# Fitting a minibinder to a CsgD family regulator

A tryptophan in a loop, next to a helical patch rich in alanine, is the most distinctive residue of this site. The target is a DNA-binding CsgD family transcriptional regulator from Streptomycetaceae, possibly just one domain of it, and its partner is a 94-residue minibinder.

Target sequence: MNNDGPVLSALDAQVLEGVARGESTVQLASRLYLSRQGIEYRVGQMLRRFDAPNRPALVARAHALGVFAAGQWPPRVLPERVK

Starting binder: SEEERRIAKIREILSVLKRFLKKLEEAGKLSQALREELLQLVYILMFYSPKEEEVMKYLRKLERKASEEEPDIEELEEAIREVISKVEEALARA

In silico complex, binder last:
Amino acid sequence: MNNDGPVLSALDAQVLEGVARGESTVQLASRLYLSRQGIEYRVGQMLRRFDAPNRPALVARAHALGVFAAGQWPPRVLPERVK
Amino acid sequence: SEEERRIAKIREILSVLKRFLKKLEEAGKLSQALREELLQLVYILMFYSPKEEEVMKYLRKLERKASEEEPDIEELEEAIREVISKVEEALARA
């Protein structure tokens, strides 16, 4: 069983993809029907989980951990990384 | 191979960075969205690029300039060009 990288909820995957596209907290909150505080909470949890100090580093860590599909920009989360 | 995939990723990110440079030149300023995209590219290159002292030096310089509140755009563009050059040189030696 391959367990080399993180697995994300569908909602967290959508948040991460939006961060990778450069969406603001406000844009993410509007698009996903969440409060800005809810977006910041989820981003904060991912920052800790991925050992990343900020949003750009979070995206880079996700690339390094195999979360995103190869050869695609903006990045998309691989289906096998979504639970 | 894993090394071939690594080099392919570096070349992909360099291609994105070159397109980013054109976007920055057209915009004339570093918006928050552009700043975040640039820092993403820098951090990806830091992870994948050869861990040569000179390559890392220019990547850190670019990271620092991109993080300034109001960076001088011409200096930022030159820092981007320097990173592209140094990474390409390193790949040519590989």
């Amino acid at each position: 069983m391959n367990n080399d990288g993180p697995v994300l909820s569908a909602l967290d995957a959508q948040v991460l993809e939006g961060v990778a596209r450069g969406e603001s907290t406000v844009q993410l909150a509007s698009r996903l029907y969440l409060s800005r505080q809810g977006i910041e909470y989820r981003v904060g949890q991912m920052l800790r989980r991925f050992d990343a100090p900020n949003r750009p580093a979070l995206v880079a860590r996700a690339h390094a951990l195999g979360v995103f599909a190869a050869g695609q920009w903006p990045p998309r989360v691989l289906p096998e990384r979504v639970k | 191979s894993e090394e071939e995939r690594r080099i392919a990723k570096i070349r992909e990110i360099l291609s994105v960075l070159k397109r980013f440079l054109k976007k920055l030149e057209e915009a004339g300023k570093l918006s928050q969205a552009l700043r975040e995209e640039l820092l993403q590219l820098v951090y990806i290159l830091m992870f994948y690029s050869p861990k040569e002292e000179e390559v890392m030096k220019y990547l850190r310089k670019l990271e620092r300039k991109a993080s300034e509140e109001e960076p001088d755009i011409e200096e930022l563009e030159e820092a981007i060009r320097e990173v592209i050059s140094k990474v390409e040189e390193a790949l040519a030696r590989a």

All structures and binding outcomes here are computed, not measured. Each variant is compared with the working design, the best so far, and a substitution carries forward only where stated.

## The rim and the tryptophan loop

Would the binder bind better or worse after A33S? Neither: predicted binding is similar. On binder helix 2, A33 only grazes target G22, and serine grazes target R21 as well. Binder E12 and E36 lose their packing against target G71 and P56, respectively, at no apparent cost.

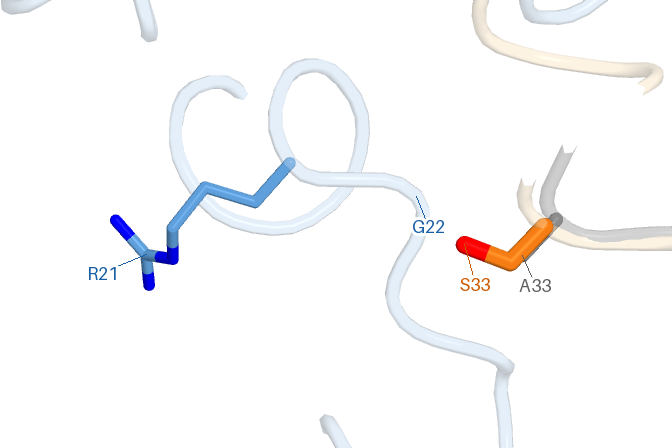
A33S beside target R21 and G22, with the old side chain gray, the new one orange and target residues blue. The close-ups each come from a single predicted structure, whose polar contacts are dashed; the discussion ignores those that don't recur across predictions.

What is the binding outcome of K9Q? A large predicted reduction. K9, on binder helix 1, only brushes target H63 and A70, yet with glutamine the binder cannot be placed reliably. Such light contacts do not explain the loss.

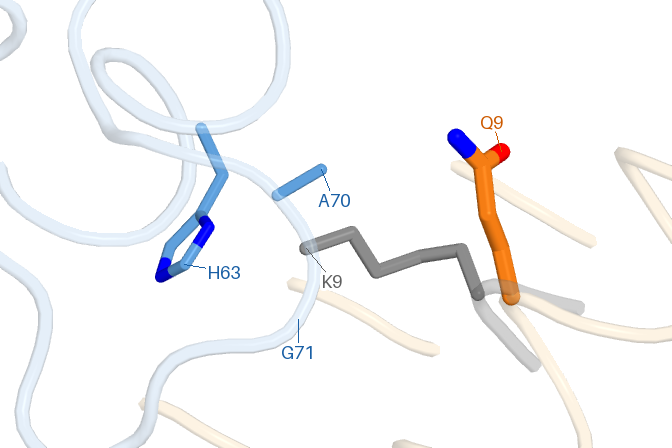
K9Q laid onto the earlier design's pose, near target H63, A70 and G71.

How does V16F affect affinity for the target? Predicted affinity increases, and F16 enters the working design. Valine on binder helix 1 meets only target W73, whereas phenylalanine lies along G71, Q72 and W73. Binder Q40 also gains contact with the tryptophan. The larger hydrophobic side chain probably covers the loop more fully.

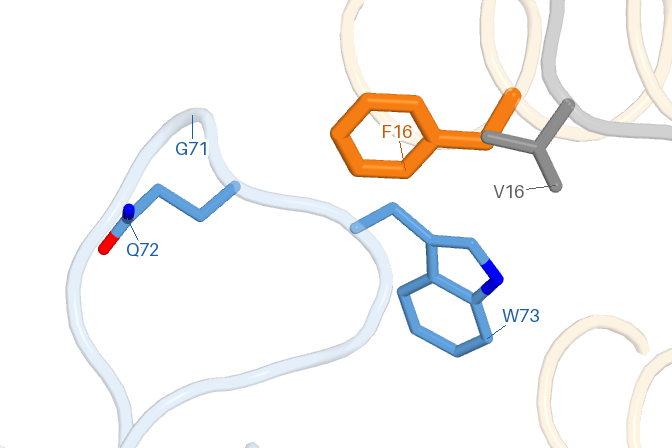
V16F with target G71, Q72 and W73.

## The central face and neighboring helix 1

Would Q40F make a stronger or a weaker candidate? Far weaker, the prediction suggests. On binder helix 2, Q40 hydrogen-bonds to the backbone of target A20 and fits against A20, P56, V59 and W73. Phenylalanine yields no dependable bound arrangement, perhaps because its rigid ring is too bulky for this space.

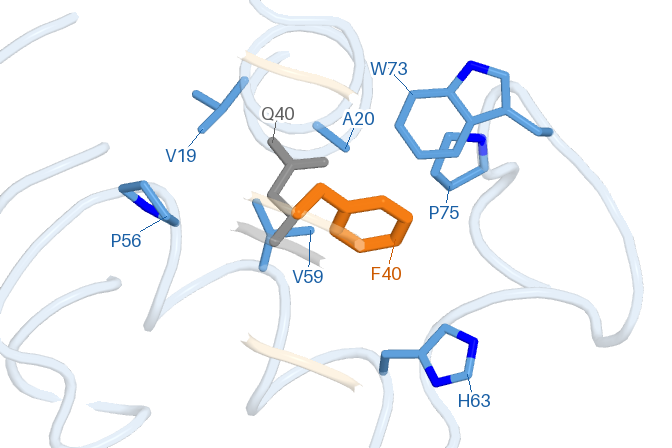
Q40F among target residues including A20, P56, V59 and W73.

Does binding drop with K9D? Yes, it is predicted to drop sharply. Binder K9 now just skims target A70, and aspartate leaves the docking uncertain. Both replacements here remove a positive charge and shorten the side chain, so either property may matter, though the contacts cannot tell us.

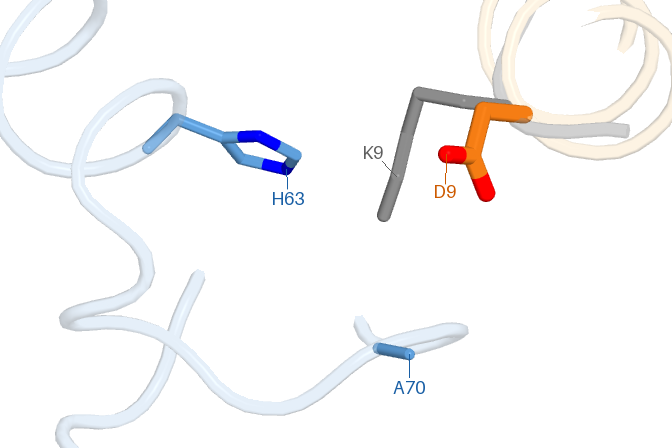
K9D overlaid on the earlier design's pose, beside target H63 and A70.

Is binding better or worse after L41I? Much worse, by prediction. L41 on binder helix 2 rests against target W73, while the isoleucine variant has no convincing placement. Isoleucine is the same size but branches nearer the backbone, which suggests that shape matters as well as hydrophobicity.

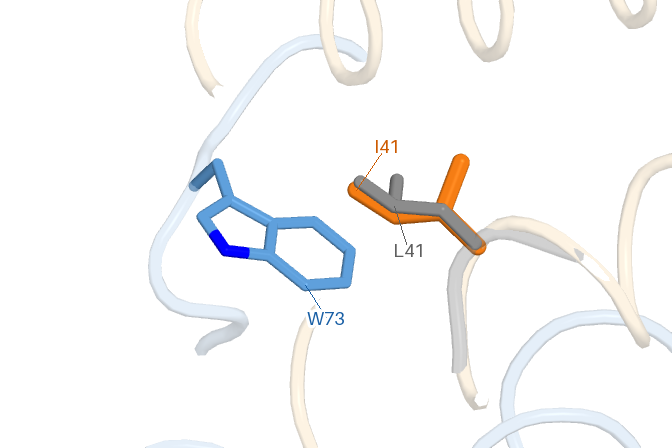
L41I next to target W73.

What does I13Q do to binding? It brings a large computed reduction. I13 on binder helix 1 touches target W73 in the starting design but has no consistent contact in the working design. With glutamine, no reliable complex emerges. A polar group may disturb the binder's own packing, although the contacts do not establish this.

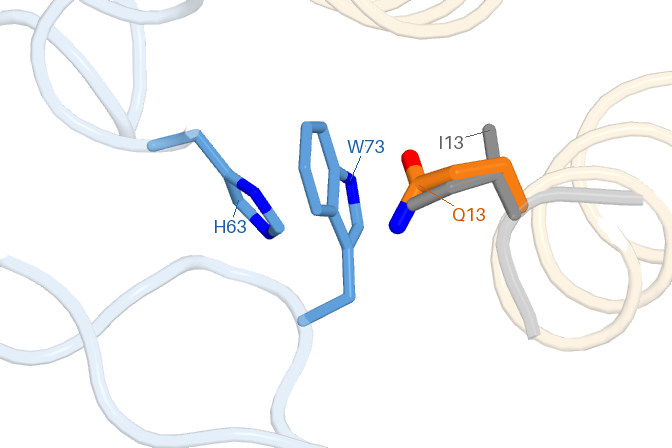
I13Q laid onto the earlier design's pose, with target H63 and W73.

## Polar side chains around the site

What effect does E37Q have on affinity? Predicted affinity increases greatly, and Q37 joins the working design. Glutamate on binder helix 2 touches and hydrogen-bonds to target W73. Glutamine instead bonds to the backbone of target R21 and leans on P74. Its amide can donate a hydrogen bond, which a charged carboxylate cannot, and that may allow the switch.

Nearby, binder A33 and E36 settle against target G22, and binder Q40 gains a hydrogen bond to target W73. Binder E12 loses its packing against target G71.

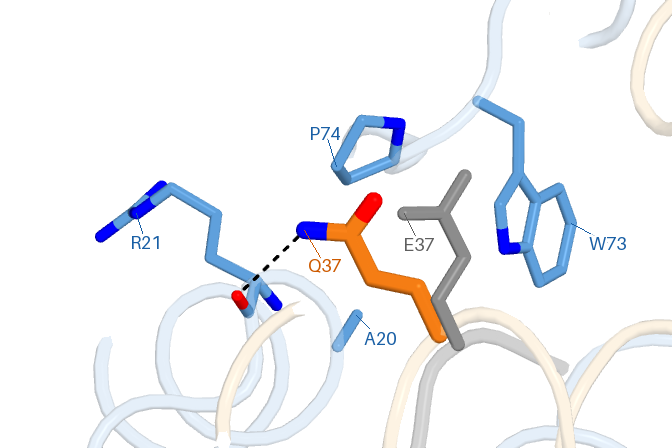
E37Q with target A20, R21, W73 and P74.

Is the E36T variant a stronger or a weaker candidate? Much weaker, as modelled. E36 on binder helix 2 lies against target G22 and P56, and threonine leaves the binder without a trustworthy position. A short, branched side chain may fail to reach those residues, and it also suits a helix less well.

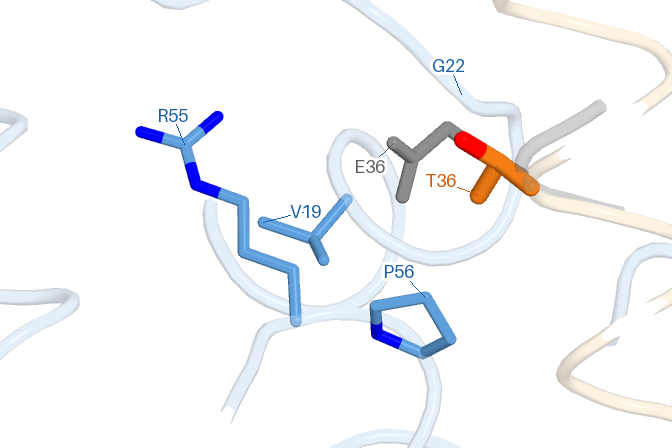
E36T with target V19, G22, R55 and P56.

Does E12D lower binding? Yes, predicted binding falls steeply. E12 on binder helix 1 hydrogen-bonds to the backbone of target G71, while aspartate, one carbon shorter, makes no lasting contact. Binder E36 also loses target G22, and binder Q37 loses target P74. Shorter reach could explain the missing bond, though not necessarily the whole decline.

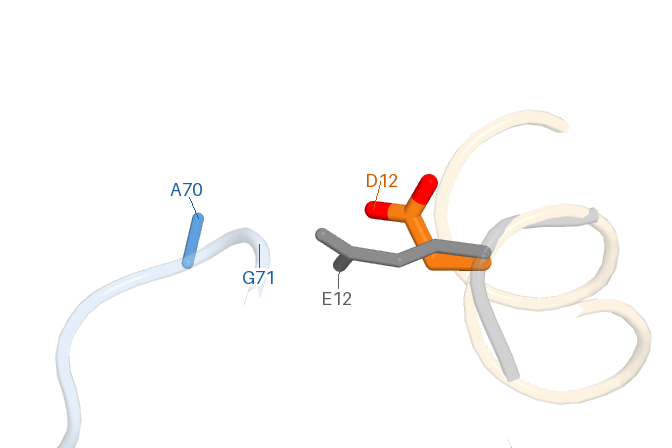
E12D near target A70 and G71.

Would the binder bind better or worse after Q40A? Better, according to the prediction, so A40 stays in the working design. Binder Q40 hydrogen-bonds to target W73 and the backbone of V19 and A20. Alanine gives up those bonds and the A20 packing but still touches target P56, V59 and W73, while binder Q37 gains packing against target R21.

Together with the phenylalanine result, this suggests a tight space that favors a small residue. Buried hydrogen bonds do not always repay the cost of taking a polar group out of water.

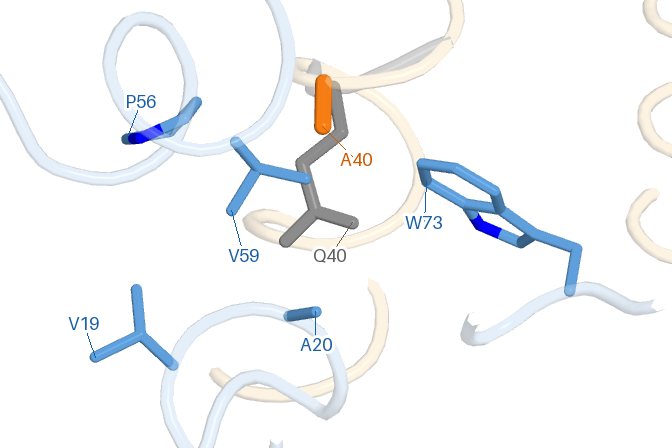
Q40A among target V19, A20, P56, V59 and W73.

What is the binding outcome of Q37S? A predicted reduction. Binder Q37 bonds to the backbone of target R21 and lies against R21 and P74, whereas serine only hydrogen-bonds to target W73. Glutamate also bonds to that tryptophan and also trails glutamine, so engaging R21 appears more useful.

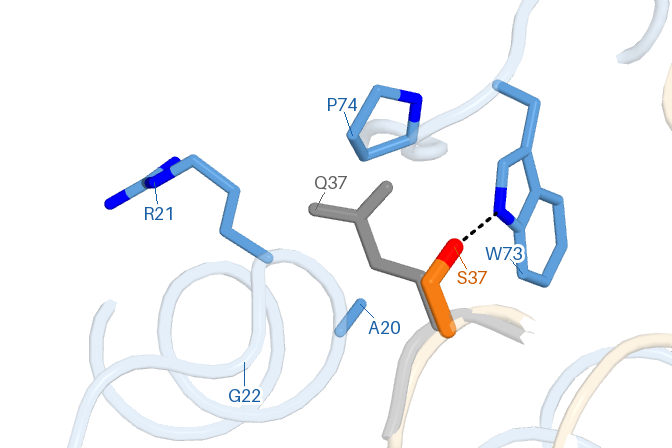
Q37S with target A20, R21, G22, W73 and P74.

How does E12T affect affinity? It has no discernible effect on predicted affinity. The binder trades its hydrogen bond to target G71 for a glancing touch, and binder Q37 and Y48 lose contact with target P74 and H63, respectively. The G71 bond and P74 contact therefore seem dispensable, and their loss alone cannot explain E12D. Aspartate may instead hold its charge in an unfavorable place.

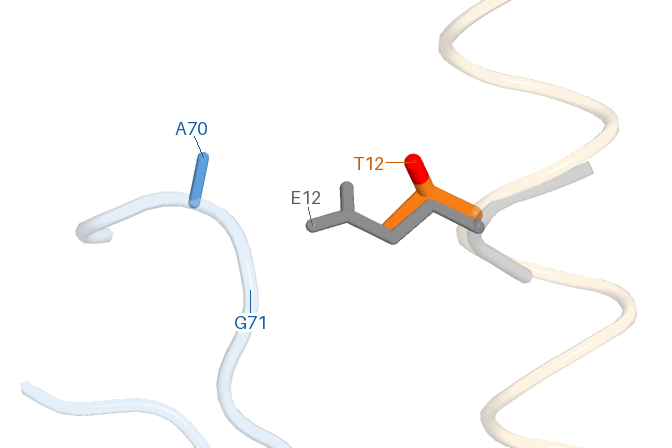
E12T near target A70 and G71.

## Nonpolar contacts from loop to rim

Would F16L make a stronger or a weaker candidate? Neither: the two are predicted to be about equivalent. Leucine covers target G71, Q72 and W73 as phenylalanine does. Binder R19 gains a hydrogen bond to the target's G71 backbone, and the backbone of binder Q37 gains one to target W73. Reaching farther than valine seems to matter more than having an aromatic ring.

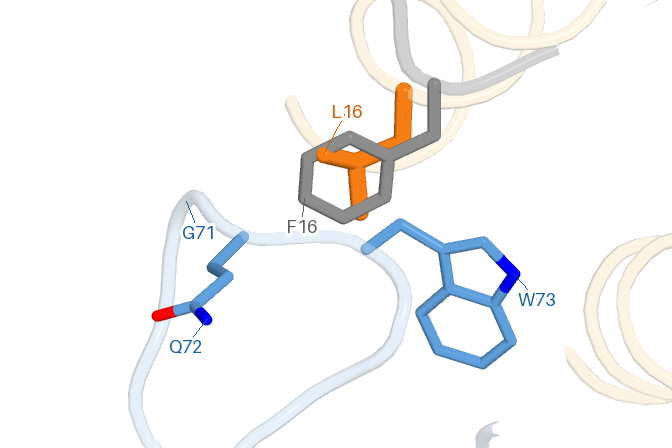
F16L with target G71, Q72 and W73.

Does binding drop with I44A? Yes, the computed drop is large. I44 on binder helix 2 spans target A60, H63 and W73, linking the helical patch to the loop. Alanine gives no credible docking, probably because a methyl group leaves this hydrophobic space unfilled.

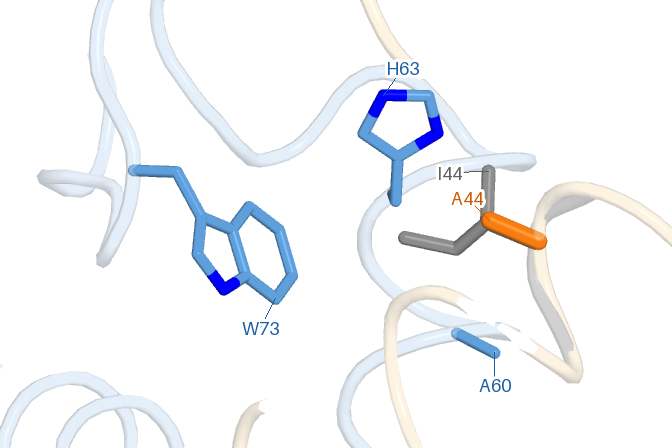
I44A overlaid on the earlier design's pose, with target A60, H63 and W73.

Is binding better or worse after A33V? Worse, the model suggests. Both binder residues sit against target G22, so the contacts offer no explanation. Since serine is tolerated in the starting design, valine's bulk or lower helix preference may be responsible.

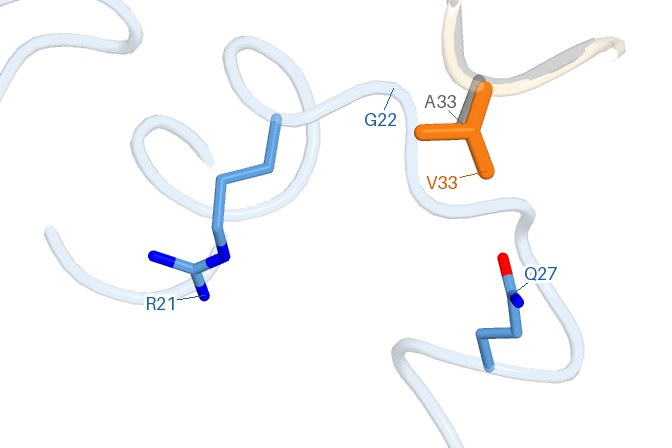
A33V near target R21, G22 and Q27.

## The whole interface

The best design overall carries V16F/E37Q/Q40A. It is predicted to bind far better than the starting design, and its interface is modelled with confidence.

Final binder: SEEERRIAKIREILSFLKRFLKKLEEAGKLSQALREQLLALVYILMFYSPKEEEVMKYLRKLERKASEEEPDIEELEEAIREVISKVEEALARA

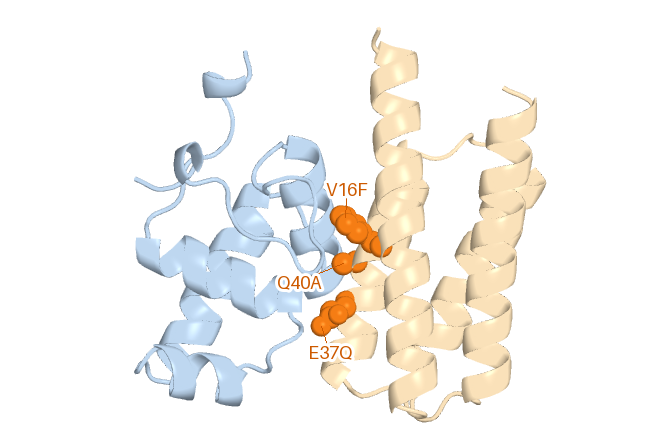
The final complex, with the target pale blue, the binder pale orange and the V16F/E37Q/Q40A side chains as orange spheres.

The predictions favor a closely fitted hydrophobic surface around target W73. On the binder, that means phenylalanine or leucine at 16, a small alanine at 40, leucine at 41 and isoleucine at 44. Binder L39, Y43, F47 and Y48 extend this surface over target P56, A57, H63 and A64, though no variant tests them.

At the binder's edges, the predictions favor glutamine at 37 to reach the target's R21 backbone, glutamate at 36, a small residue at 33, and glutamate or threonine at 12. They also favor keeping K9 and I13, despite their scant contact with the target. They argue against a bulky ring at 40, shortening 37 or 44, aspartate at 12, and branching near the backbone at 33, 36 or 41.